Scientist: The target is a DUF4286 domain-containing protein from Capnocytophaga, possibly just one domain of it: MKYIYNVTYHVAPQVAAQWQDWIAERLPQWLKQSHFAQVKILKIHLDHPDSEAFSLQYETEDKEIAARFQAEQELIHRQAIYEQFGEKVLSFGTLLEEKETLVSD

The starting design is an 89-residue minibinder: SDELRREVFEVLNQNNDGSPAHIERLQSLARRLIESMRRGPRSPYRDYLIRKAEARLAQIDEHVARGDPVPMELIIELFHVMAQAYFAQ

Computed backbone of the complex, before any changes:
């Protein structure tokens, strides 16, 4: 059974390039410290370009890894982002559980 | 207003636990944000955001009124439109 901790970021256009570089530089350390097996970086395509949105999806088969991340790491990450970008980056996390995967033949 | 902007930032920049208190906060701030946008400068994009926010809020209100769980998808969609509105201000 797979658990996905999804963190959605909305980034003001004027700092989007800086934020992408900043996050890419830090993500390997964040992944290592969190004990997730992998993280996917997804671009969220919105209807209009007034903000840029991204999803970081941390995947694990261990619910306790996801629970500890939610309890301990997400706040640390949010604080680090706030120190660098202030109110120009919004983030919210959602714990997801994979219920079913359908595969086409 | 600066006060509404801060409150919107705070509600959008936190863990989403899906709790009734969090949902009520989102509903309240979404209504206030829509009202604020209606009083401000108009544009096709801002009008679109108002309509989208109203539609999602109405769906959430319906679930809450029936005592039904609010689908996470509706909460995420409201979050997205509120975030777009926040940066369009």
């Amino acid at each position: 059974m797979k658990y996905i901790y999804n963190v959605t970021y909305h980034v003001a256009p004027q700092v989007a390039a800086q934020w992408q570089d900043w996050i890419a530089e830090r993500l390997p350390q964040w992944l290592k410290q969190s004990h997730f097996a992998q993280v996917k970086i997804l671009k969220i395509h919105l209807d209009h370009p007034d903000s840029e949105a991204f999803s970081l999806q941390y995947e694990t088969e261990d619910k306790e890894i996801a629970a500890r991340f939610q309890a301990e790491q997400e706040l640390i990450h949010r604080q680090a982002i706030y120190e660098q970008f202030g109110e120009k980056v919004l983030s919210f996390g959602t714990l997801l559980e994979e219920k079913e995967t359908l595969v086409s033949d | 207003s600066d006060e509404l902007r801060r409150e919107v930032f705070e509600v959008l920049n936190q863990n989403n636990d899906g709790s009734p208190a969090h949902i009520e906060r989102l509903q309240s701030l979404a209504r206030r944000l829509i009202e604020s946008m209606r009083r401000g400068p108009r544009s096709p994009y801002r009008d679109y955001l108002i309509r989208k926010a109203e539609a999602r809020l109405a769906q959430i209100d319906e679930h809450v009124a029936r005592g039904d769980p609010v689908p996470m998808e509706l909460i995420i969609e409201l979050f997205h439109v509120m975030a777009q509105a926040y940066f369009a201000q």

Where do they meet?

Colleague: Binder helices 1 and 4, and the loop after helix 1, meet target strands bearing H10 and L90 through T94, plus helical R78 and Y82. Binder helix 3 faces the target's D47–D50 loop. All structures and binding effects here come from prediction, not laboratory measurement. Each variant is compared with the reference, the best design so far.

Scientist: Binder loop residue N13 contacts target R78 and L90 and hydrogen-bonds to S91. What does N13Q do?

Colleague: It is predicted to be deleterious. Glutamine keeps those partners and adds hydrogen bonds to target R78 and V89, but binder N16 loses its backbone pairing with target G93. The longer side chain may shift the loop.

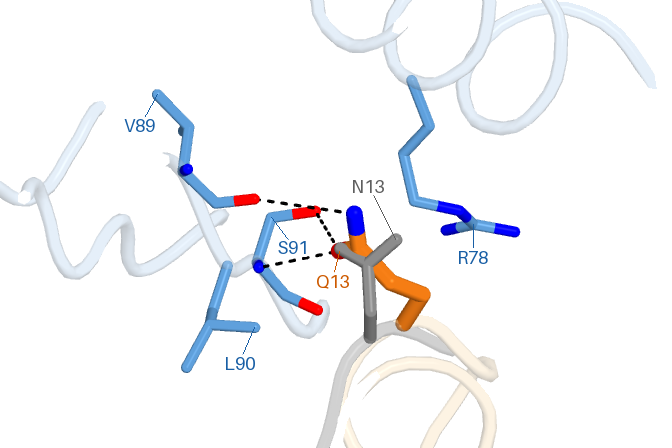
N13Q beside target R78, V89, L90 and S91, with the old side chain gray, the new one orange and target residues blue. Dashes in these pictures mark polar contacts in a single prediction; the description keeps to bonds found in a majority of the models.

Scientist: In helix 4, I76 rests against target F92. What about I76A?

Colleague: The prediction is beneficial, so this becomes the reference. Alanine still touches F92, and binder M72 and I75 now reach it, although N13 loses its hydrogen bonds to target S91. Less bulk may let the helix settle differently.

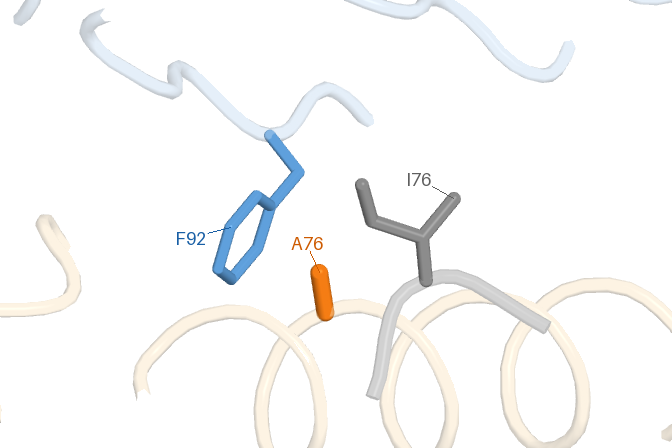
I76A beside target F92.

Scientist: Nearby, F79 lies across target L90, S91 and F92. And F79Y?

Colleague: That is predicted to be strongly deleterious. Tyrosine contacts target H10 and F92 instead, while binder M72 and A76 leave F92. Perhaps the rigid ring cannot accommodate a hydroxyl without moving.

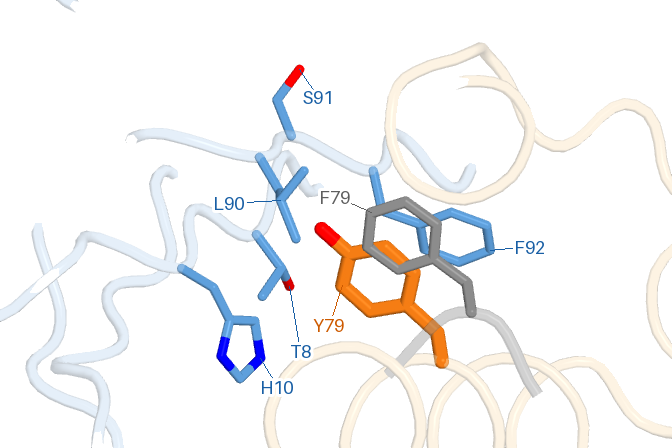
F79Y with target T8, H10, L90, S91 and F92.

Scientist: F9, in helix 1, nestles against target Y82, E87 and L90. How does F9S fare?

Colleague: A strongly deleterious effect is predicted. Serine retains only E87, probably leaving the hydrophobic surface of Y82 and L90 poorly covered.

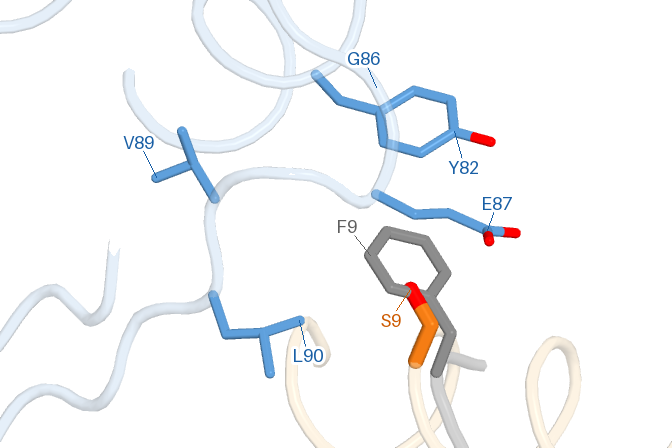
F9S with target Y82, E87 and L90.

Scientist: What if F79, on the target's L90–F92 stretch, becomes lysine, F79K?

Colleague: That is predicted to be beneficial and joins I76A in the reference. Lysine touches only target F92, while binder N13 and Q14 hydrogen-bond to the backbone of target S91. A flexible chain may cover the aromatic ring while letting the loop pair with the strand.

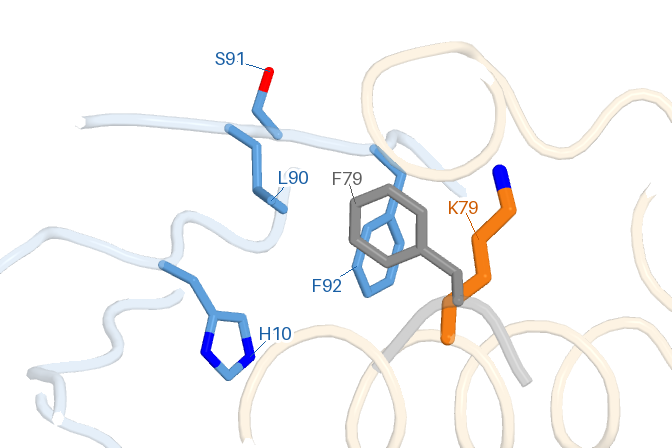
F79K with target H10, L90, S91 and F92.

Scientist: Y45, in helix 3, leans on target H48. What happens with Y45R?

Colleague: It is predicted to be beneficial, and the reference now includes it. Arginine keeps H48 and forms salt bridges with target D47 and D50, so its charge likely complements this acidic loop. Binder N16 also gains hydrogen bonds to target Q70 and G93, and A76 reaches target T94.

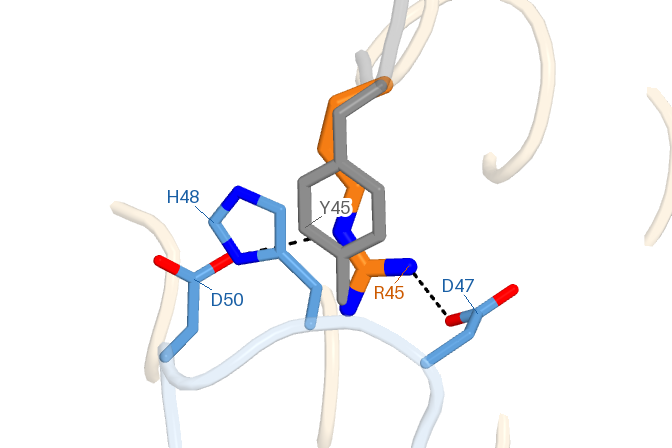
Y45R with target D47, H48 and D50.

Scientist: Y48 only grazes target D47. What about Y48E?

Colleague: It comes out neutral in the prediction, so the reference stands. Glutamate finds no lasting partner, while binder K52 forms a salt bridge with D47. The tyrosine probably contributes little.

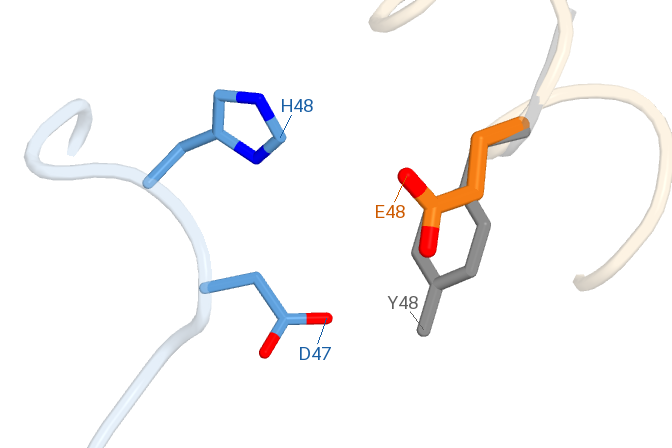
Y48E near target D47 and H48.

Scientist: H80, in helix 4, hydrogen-bonds to target H10. And H80Y?

Colleague: This variant is predicted to be deleterious. Tyrosine lies against target H10, I44 and L46 but lacks the hydrogen bond, and the added packing apparently fails to compensate.

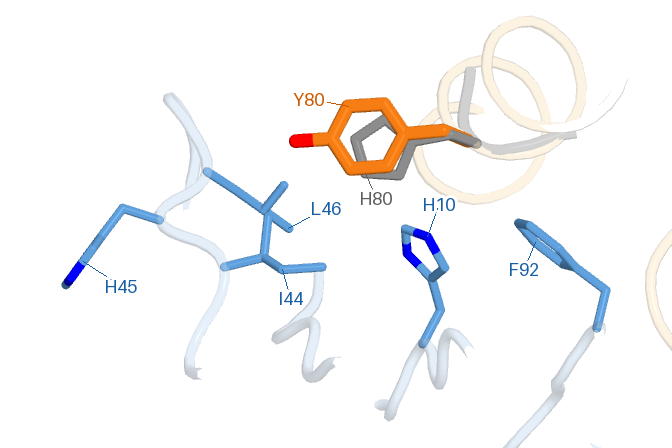
H80Y with target H10, I44 and L46.

Scientist: What if H80F replaces that same partner of target H10?

Colleague: The predicted effect is neutral, leaving the reference unchanged. Phenylalanine contacts target T8, H10, I44, L46 and A53. Hydrophobic packing can seemingly stand in for the hydrogen bond, which suggests tyrosine's hydroxyl fits poorly here.

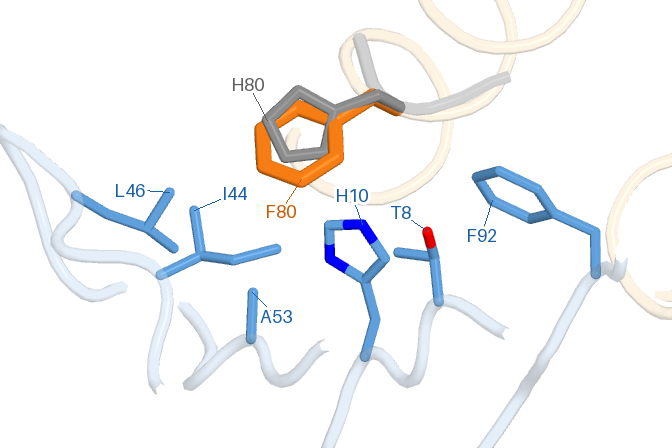
H80F with target T8, H10, I44, L46 and A53.

Scientist: Back at F9, against target Y82, E87 and L90, what does F9M do?

Colleague: It is predicted to be strongly deleterious. Methionine holds only L90, and in the binder loop N15 displaces N16 at target G93. Hydrophobicity alone seems insufficient without a broad, flat ring.

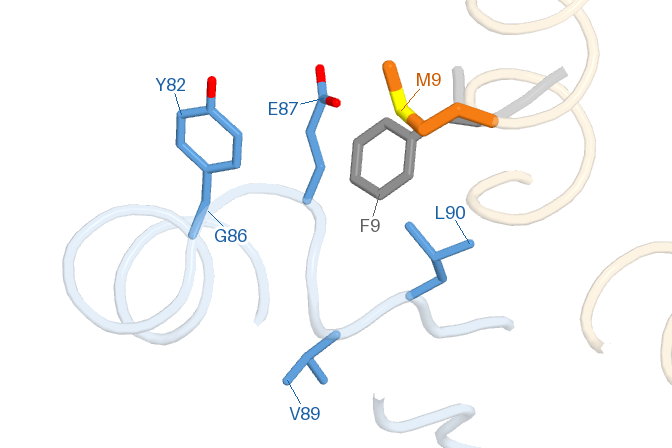
F9M with target Y82, E87 and L90.

Scientist: And F9Y, in place of the phenylalanine touching those same residues?

Colleague: The prediction is deleterious, though less so than for serine or methionine. Tyrosine keeps target E87 and L90 but loses Y82, and the binder loop shifts similarly. The hydroxyl may push the ring out of position.

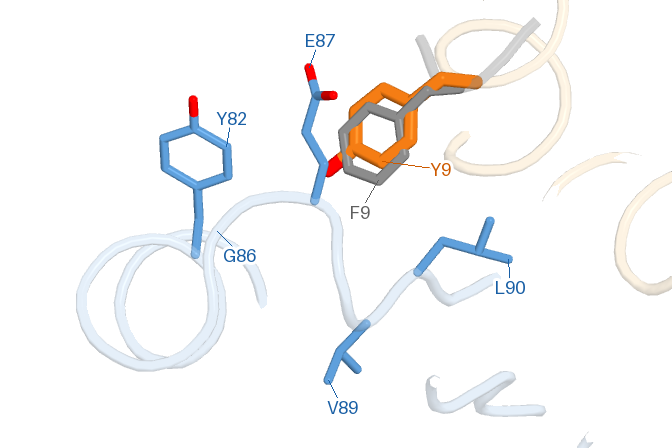
F9Y with target Y82, E87 and L90.

Scientist: L12, also in helix 1, touches target L90. How about L12V?

Colleague: That is predicted to be neutral and is not kept. Valine contacts target F92 instead, plausibly trading one hydrophobic contact for a comparable one.

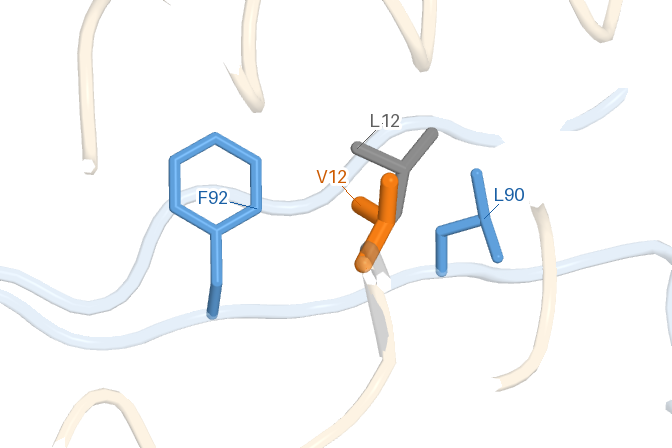
L12V between target L90 and F92.

Scientist: Y86, in helix 4, also sits on target L90. What does Y86F change?

Colleague: Little, as the substitution is predicted to be neutral. Phenylalanine keeps the L90 contact, so the hydroxyl looks dispensable. The reference retains tyrosine.

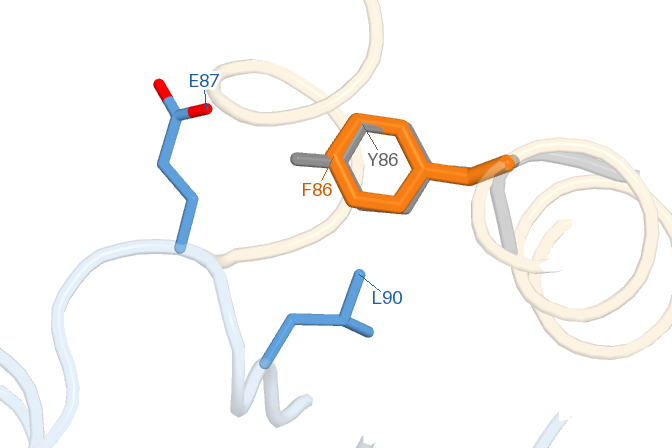
Y86F with target E87 and L90.

Scientist: K79 lies against target F92. What about K79R?

Colleague: A neutral effect is predicted, and lysine stays. Arginine merely brushes F92, and binder N15 takes over from N16 at target G93. Either flexible, positive side chain seems acceptable, so close packing here may be secondary.

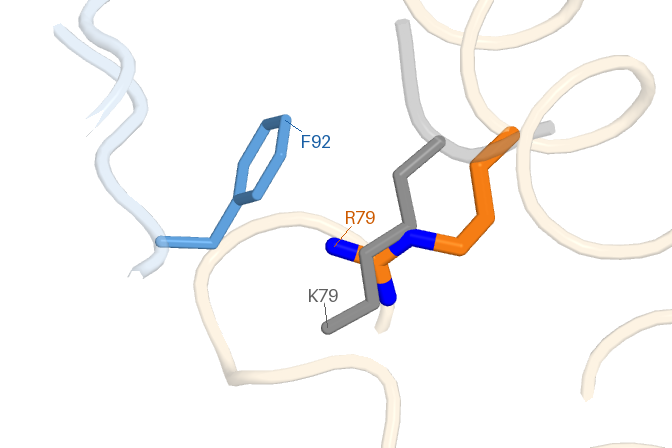
K79R beside target F92.

Scientist: Loop residue N15 hydrogen-bonds to target R78 and the Q70 backbone. And N15V?

Colleague: It too is predicted to be neutral and is set aside. Valine gives up those bonds and simply rests on Q70. They may be worth little because water competes for the same groups.

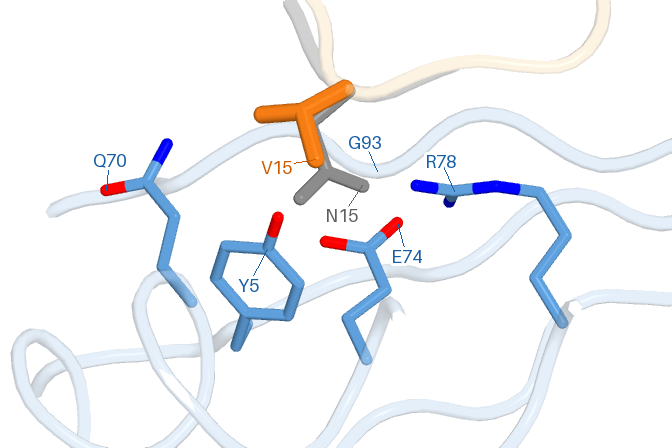
N15V with target Q70, E74 and R78.

Scientist: A76 touches target T94. What happens with A76R?

Colleague: The prediction is neutral, so alanine remains. Arginine contacts target F92 and T94. Small size is therefore not required, and isoleucine's drawback may be its branching near the backbone.

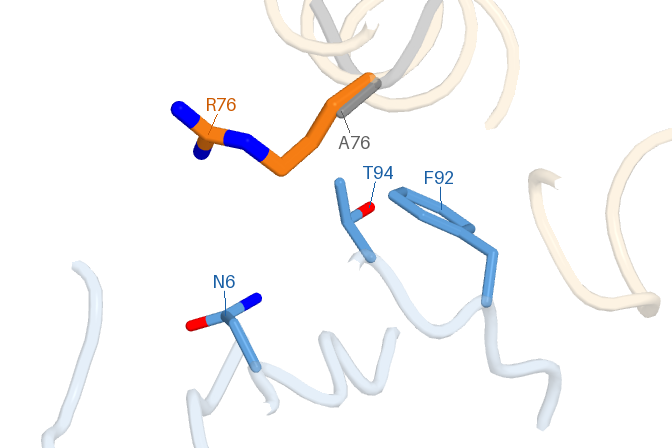
A76R with target N6, F92 and T94.

Scientist: M72, in helix 4, makes marginal contact with target T94. How does M72Y fare?

Colleague: It is predicted to be deleterious. Tyrosine sits more firmly on T94, but binder A76 loses that contact and N16 loses hydrogen bonds to target Q70 and G93. Similar losses occur in neutral variants, so the cause is unclear.

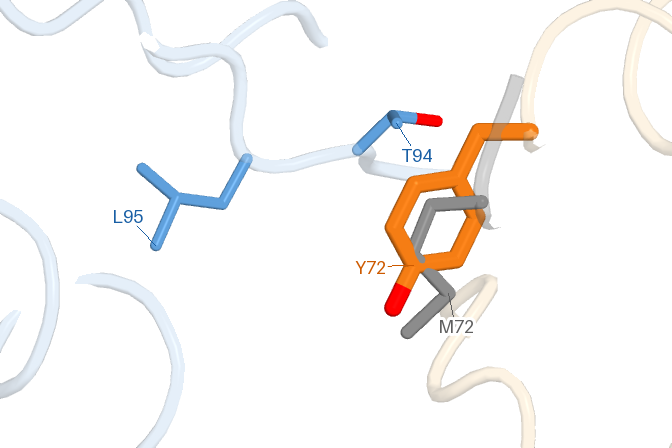
M72Y with target T94 and L95.

Scientist: What about F9W, replacing the ring on target Y82, E87 and L90?

Colleague: The predicted effect is deleterious. Tryptophan keeps those partners and hydrogen-bonds to the E87 backbone, but the binder loop rearranges around target G93. The larger ring may fit less comfortably.

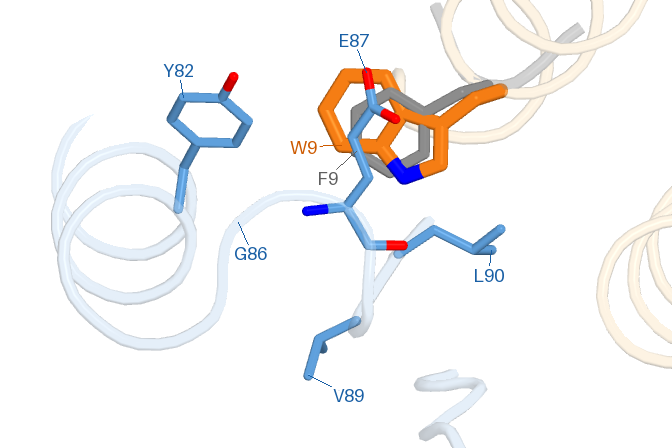
F9W with target Y82, E87 and L90.

Scientist: F87, in helix 4, contacts target H10, A12, S51, K88 and L90. And F87R?

Colleague: That is predicted to be strongly deleterious. Arginine hydrogen-bonds to the target backbone at H10, E87 and K88 but loses the packing on H10 and S51. Those bonds probably cannot repay losing the ring and partly burying a charge.

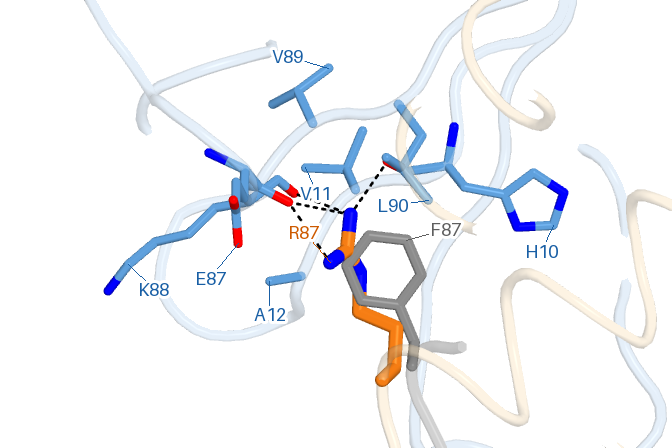
F87R with target H10, A12, E87, K88 and L90.

Scientist: Which design is best overall?

Colleague: Y45R/I76A/F79K, which has a confidently modelled interface and is predicted to be far better than the start: SDELRREVFEVLNQNNDGSPAHIERLQSLARRLIESMRRGPRSPRRDYLIRKAEARLAQIDEHVARGDPVPMELIAELKHVMAQAYFAQ

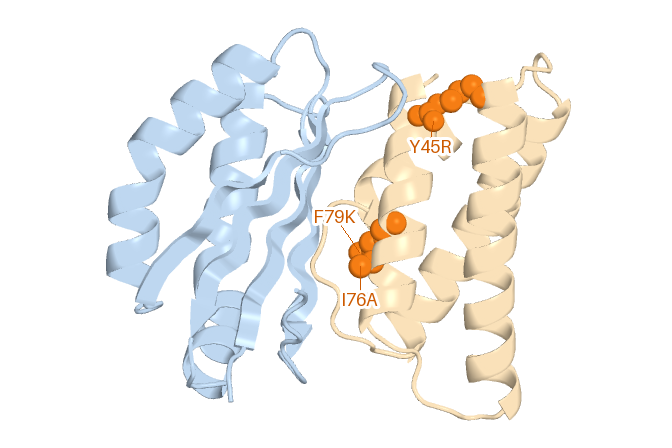
The final complex, with the target pale blue, the binder pale orange and the substituted side chains as orange spheres.

Scientist: So what does this target want from a binder?

Colleague: The predictions favor phenylalanines at binder positions 9 and 87, flanking target L90, and arginine at 45, facing target D47 and D50. Near target F92 and T94, they favor lysine or arginine over an aromatic ring at 79, and alanine or arginine over isoleucine at 76. The binder loop from 13 to 16 hydrogen-bonds along the target's S91–T94 strand, with asparagine preferred to glutamine at 13. Position 80 accepts histidine or phenylalanine, and 12, 15, 48 and 86 tolerate the substitutions tried.

They argue against tyrosine at 9, 72, 79 or 80, against serine, methionine or tryptophan at 9, and against arginine at 87. Extra hydrogen bonds alone are a poor guide, since N13Q, F9W and F87R all add them and all are predicted to be deleterious.